The target is a bacterial HEPN domain-containing protein.

Target sequence: MADVAIIREWLNKAEEDLRFAEANLLEGNEFFAQICFHFQQAAEKYLKAYIIGKGLDFGRVHDLVHLLRTCAAHDPTFDELKEDCILLNTAYIETRYPVHWQTNYTKETAEQAHAAAVGIAGKVRSQLSL

Starting antibody Fv, numbered sequentially along each chain: VH: QVQLQESGPGLVKPSETLSLTCTVSGFSLSTPAGHWVRQAPGKGLEWLGVISRSGYVLYNTPFTSRLTISVDTSKNQFSLKLSSVTAADTAVYYCARDGLEALSHWGQGTLVTVSS VL: EIVLTQSPDFQSVTPKEKVTITCRASQSVYDELHWYQQKPDQSPKLLIKHASKLLSGIPSRFSGSGSGTDFTLTINSLEAEDAATYYCQQDYVGPYTFGQGTKLEIK

All structures and outcomes here are computed predictions, not experimental measurements.

The first design carries light-chain Glu32Asp, which shortens an acidic side chain in CDR-L1. The starting antibody, our initial template, has no reliably predicted position on the target, so the partners of Glu32 are unknown. The design ranks worse, for no reason the structure can show, and Glu32 stays.

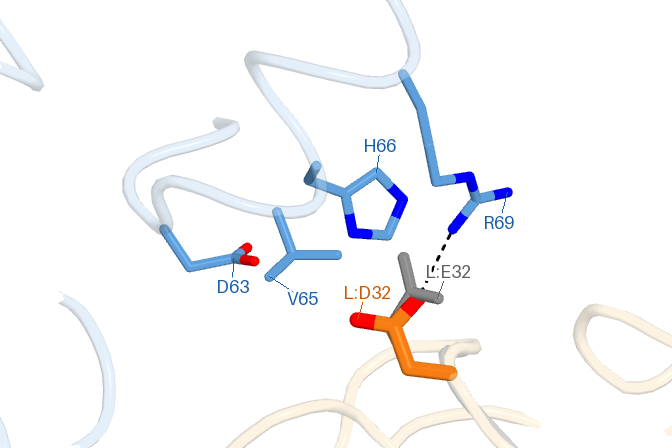
Light-chain Glu32Asp, with the old side chain in gray, the new one in orange, and target Asp63, Val65, His66 and Arg69 in blue. Here and below, any dashes link polar atoms that lie close in one sampled model; the text goes by what most predictions agree on, which may be fewer bonds.

Light-chain Asp31Tyr replaces the neighboring acid, whose contacts are equally uncertain, with an aromatic ring. The predicted effect is negative. The lost charge may matter, but the binding mode remains unresolved, and the template is unchanged.

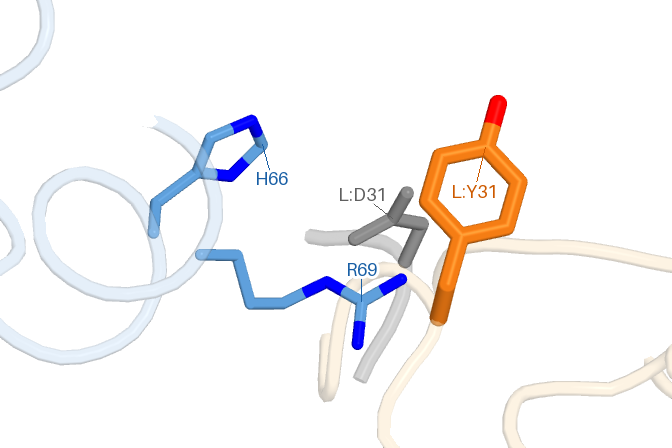
Light-chain Asp31Tyr with target His66 and Arg69.

In CDR-L3, light-chain Asp91Thr exchanges another acid with no assignable partner for a neutral, branched residue. This is computed to be unfavorable. There are no dependable contacts to explain why, and Asp91 is retained.

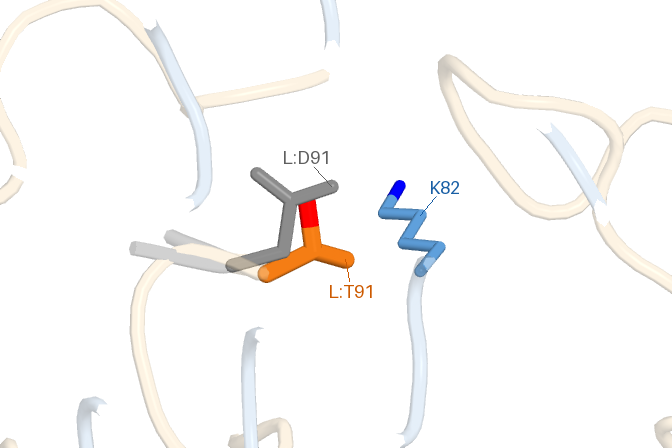
Light-chain Asp91Thr with target Lys82.

Heavy-chain Asp98Ile makes a CDR-H3 position hydrophobic, again with the old contacts unknown. The design ranks better and becomes the template. The antibody now adopts a defined position, with Ile98 against target Lys82 and Glu83. Isoleucine probably suits the hydrocarbon stems of these helical residues, whereas aspartate may have been repelled by Glu83.

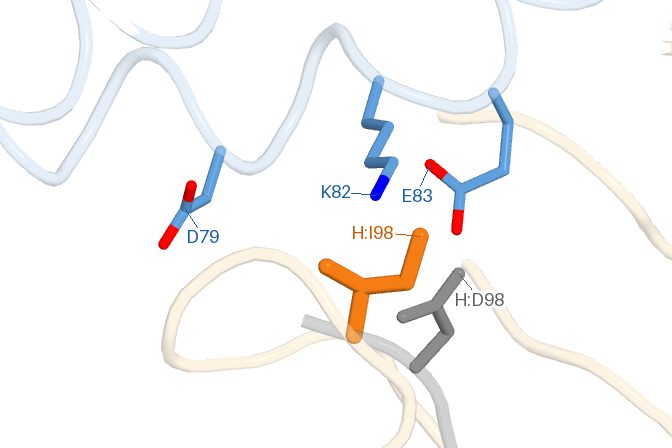
Heavy-chain Asp98Ile with target Asp79, Lys82 and Glu83.

Heavy-chain Arg53Lys alters a CDR-H2 residue that rests against target Glu80 and forms a salt bridge with it. The ranking hardly moves. Lysine preserves both interactions, and heavy-chain Ser54 gains a backbone hydrogen bond to target Asp84. Either positive side chain appears adequate, and the template keeps arginine.

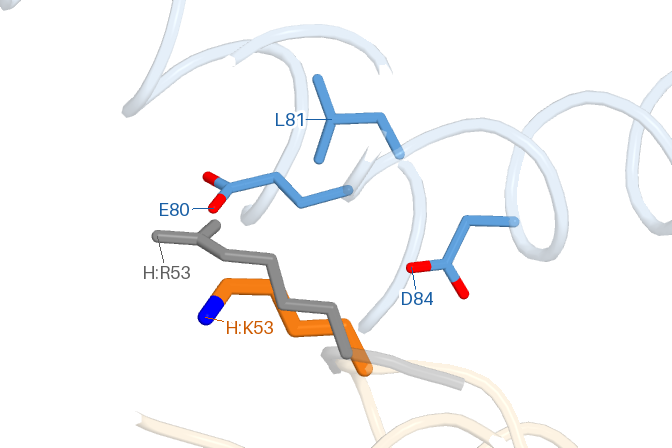
Heavy-chain Arg53Lys with target Glu80, Leu81 and Asp84.

Light-chain Gly94Phe adds a ring to a CDR-L3 residue whose only contact is a backbone hydrogen bond to target Thr90. The modelled interface improves greatly. Phe94 retains that bond and lies against target Glu83, Ile86 and Leu87, while heavy-chain Tyr56 gains a hydrogen bond to target Asp84. Covering this largely nonpolar patch probably outweighs the accompanying losses: heavy-chain Val50 leaves target Glu83, and heavy-chain Ser52 and light-chain Tyr92 lose hydrogen bonds to target Asp84 and Asn89, respectively. Phe94 is carried forward.

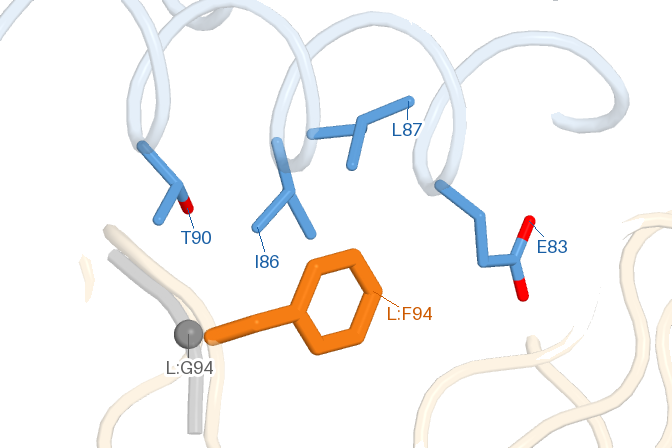
Light-chain Gly94Phe with target Glu83, Ile86, Leu87 and Thr90.

Light-chain Asp91Gly removes a side chain that, in this template, forms a salt bridge with target Lys82 and touches Ile86. The predicted effect is neutral, so the mutation is not kept. Glycine only grazes Ile86, and light-chain Val93 loses contact with target Thr90. The salt bridge seems dispensable here.

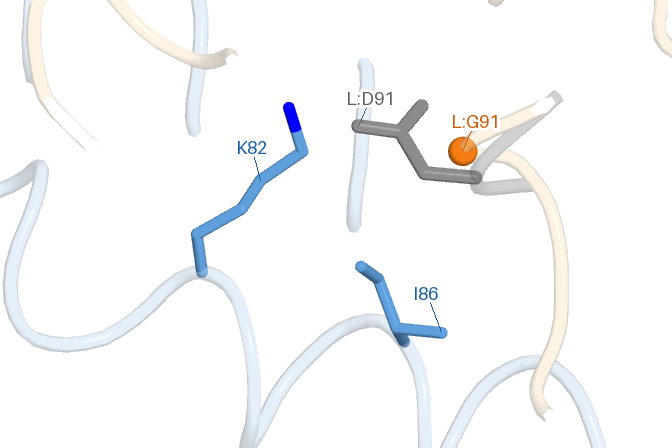
Light-chain Asp91Gly with target Lys82 and Ile86.

Light-chain Asp91Glu instead lengthens the acid that meets target Lys82 and Ile86. This design ranks level with the template, which keeps aspartate. Glutamate holds the salt bridge but not the Ile86 contact, and heavy-chain Ile98 separates from target Glu83. The position looks fairly tolerant; the earlier threonine result may reflect its branching or the different template.

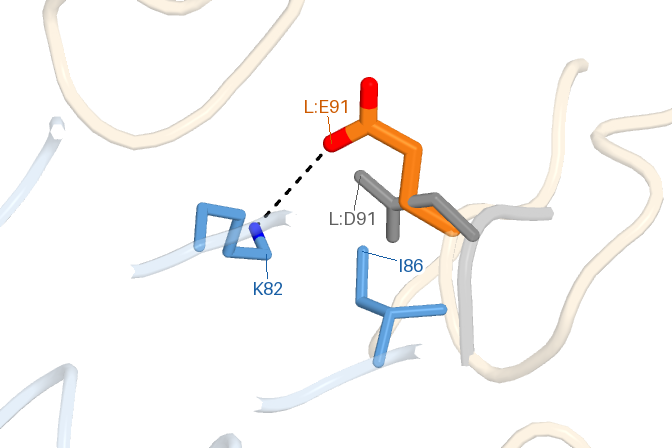
Light-chain Asp91Glu with target Lys82 and Ile86.

Heavy-chain Ser30Phe enlarges a CDR-H1 residue that touches target Glu80. The modelled interface is about as good as before, and serine stays. Phenylalanine meets target Thr77 instead, apparently an even trade.

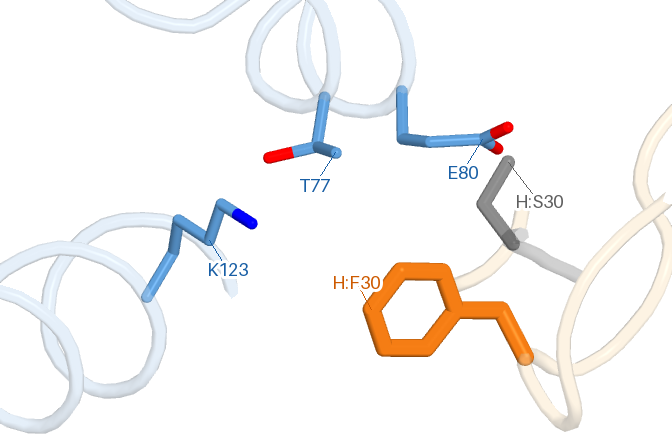
Heavy-chain Ser30Phe with target Thr77, Glu80 and Lys123.

In the same loop, heavy-chain Pro32Tyr replaces a residue with no consistent target contact. The predicted effect is positive, and the mutation joins the template. Tyr32 lies against target Asp79 and Glu80, and heavy-chain Thr31 now reaches Glu80 too, although heavy-chain Tyr56 and Ile98 lose contact with target Ala116 and Glu83, respectively. The ring probably fills unused space, and removing proline may let the loop settle closer.

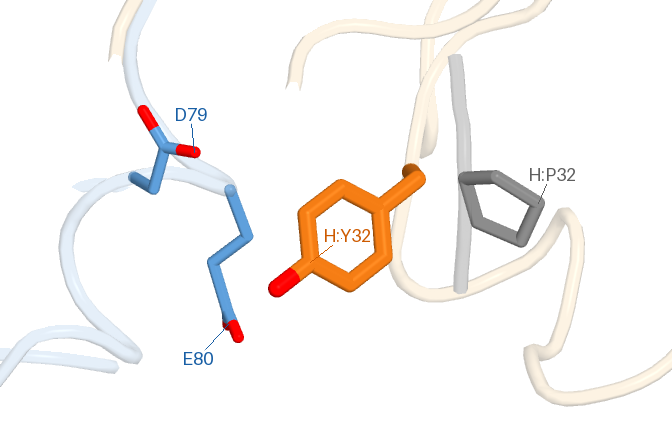
Heavy-chain Pro32Tyr with target Asp79 and Glu80.

Light-chain Val93Leu extends a CDR-L3 side chain resting on target Thr90. The change is computed to be neutral, and valine remains. Leucine spans target Asn89, Thr90 and Ile93. Heavy-chain Leu100 reaches target Leu68 and Arg69, and heavy-chain Gly99 gains a backbone hydrogen bond to target Lys82. However, Lys82 loses its interactions with heavy-chain Ile98 and Glu101 and light-chain Glu32, so gains and losses plausibly cancel.

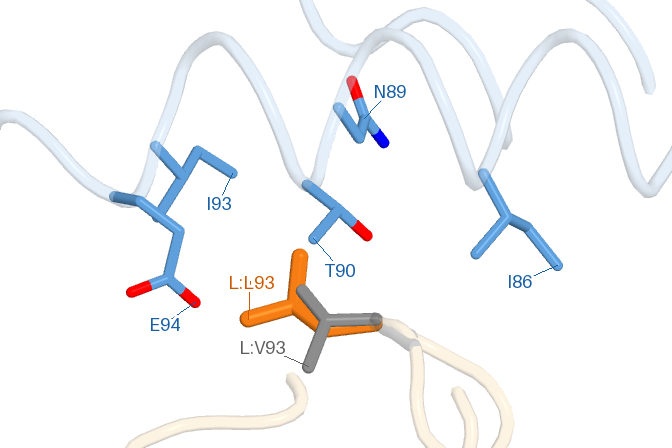
Light-chain Val93Leu with target Ile86, Asn89, Thr90, Ile93 and Glu94.

Light-chain Tyr96Val removes a CDR-L3 ring that leans on target Ile86. The ranking is essentially unchanged, and tyrosine is kept. Valine makes no lasting contact, light-chain Asp91 also leaves Ile86, and light-chain Glu32 approaches the like-charged target Asp63. Light-chain Tyr92 may compensate by touching Asp63 and forming a backbone hydrogen bond to target Asn89.

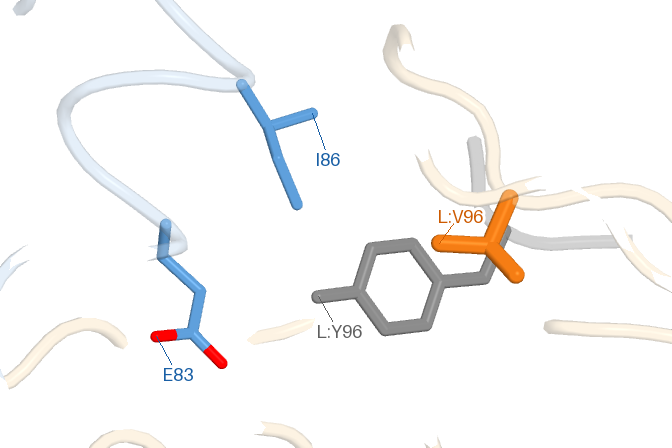
Light-chain Tyr96Val with target Glu83 and Ile86.

Heavy-chain Arg53Trp puts a bulky, neutral ring in place of the arginine, which now forms salt bridges with target Glu80 and Asp84. The modelled interface deteriorates sharply. The antibody docks differently, with Trp53 touching and hydrogen bonding to target His74. Since lysine is tolerated, lost positive charge is a likely cause, though bulk may contribute. Arginine stays.

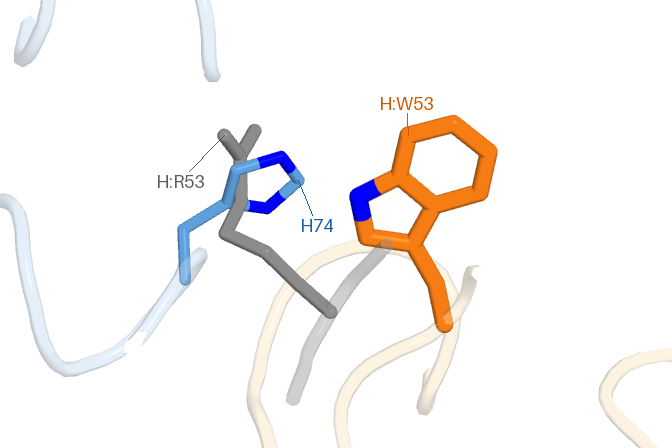
Heavy-chain Arg53Trp with target His74, the old binder superimposed on the new pose.

Heavy-chain Leu58Thr places a smaller, more polar residue where CDR-H2 contacts target Leu87. The design ranks about the same and is not adopted. Threonine scarcely reaches Leu87, heavy-chain Tyr56 loses target Asp84 and Leu87, and heavy-chain Ile98 leaves target Lys82. New contacts may offset this: heavy-chain Gly99 makes a backbone hydrogen bond to Lys82, and heavy-chain Leu100 meets target Leu68 and Arg69.

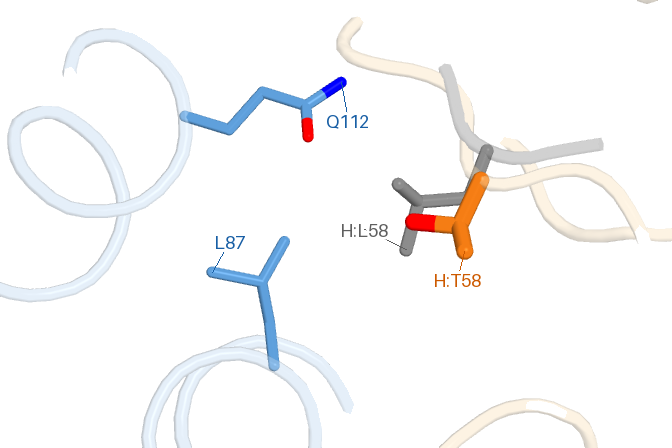
Heavy-chain Leu58Thr with target Leu87 and Gln112.

The best design combines heavy-chain Pro32Tyr and Asp98Ile with light-chain Gly94Phe. It ranks far better than the start, and its interface is predicted with confidence.

Final sequence: VH: QVQLQESGPGLVKPSETLSLTCTVSGFSLSTYAGHWVRQAPGKGLEWLGVISRSGYVLYNTPFTSRLTISVDTSKNQFSLKLSSVTAADTAVYYCARIGLEALSHWGQGTLVTVSS VL: EIVLTQSPDFQSVTPKEKVTITCRASQSVYDELHWYQQKPDQSPKLLIKHASKLLSGIPSRFSGSGSGTDFTLTINSLEAEDAATYYCQQDYVFPYTFGQGTKLEIK

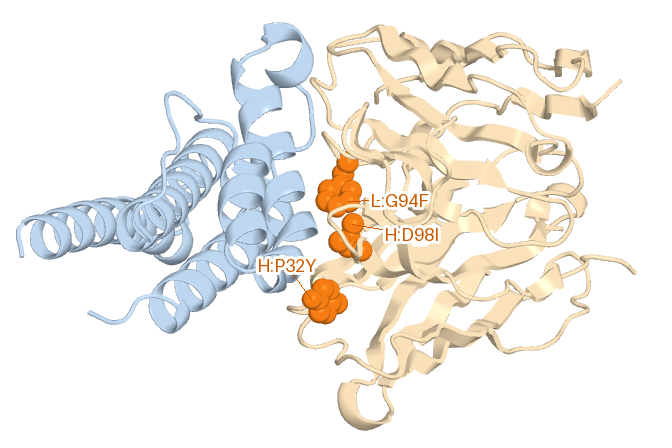
The final complex, with the target in pale blue, the binder in pale orange and side chains that differ from the start as orange spheres.

Against this target, the predictions favor hydrophobic and aromatic side chains along the helical stretch from Asp79 to Thr90. The clearest case is a ring at light-chain 94, over target Glu83, Ile86 and Leu87. They also favor a nonpolar residue at heavy-chain 98, against target Asp79 and Lys82, and a ring at heavy-chain 32, against target Asp79 and Glu80.

Complementary charges surround this core in the model. Heavy-chain 53 calls for arginine or lysine facing target Glu80 and Asp84. Light-chain Asp31 and Glu32 pair with target Arg69, and Glu32 also with Lys82, although these acids are varied only in the starting antibody. Heavy-chain His35 and Tyr56 and the CDR-H3 backbone add hydrogen bonds whose individual worth is untested.

The substitutions tried at heavy-chain 30 and 58 and light-chain 93 and 96 make little computed difference, so extra contacts alone need not help. The predictions disfavor tryptophan at heavy-chain 53, aspartate at heavy-chain 98 and, at least in the starting antibody, light-chain Asp31Tyr, Glu32Asp and Asp91Thr.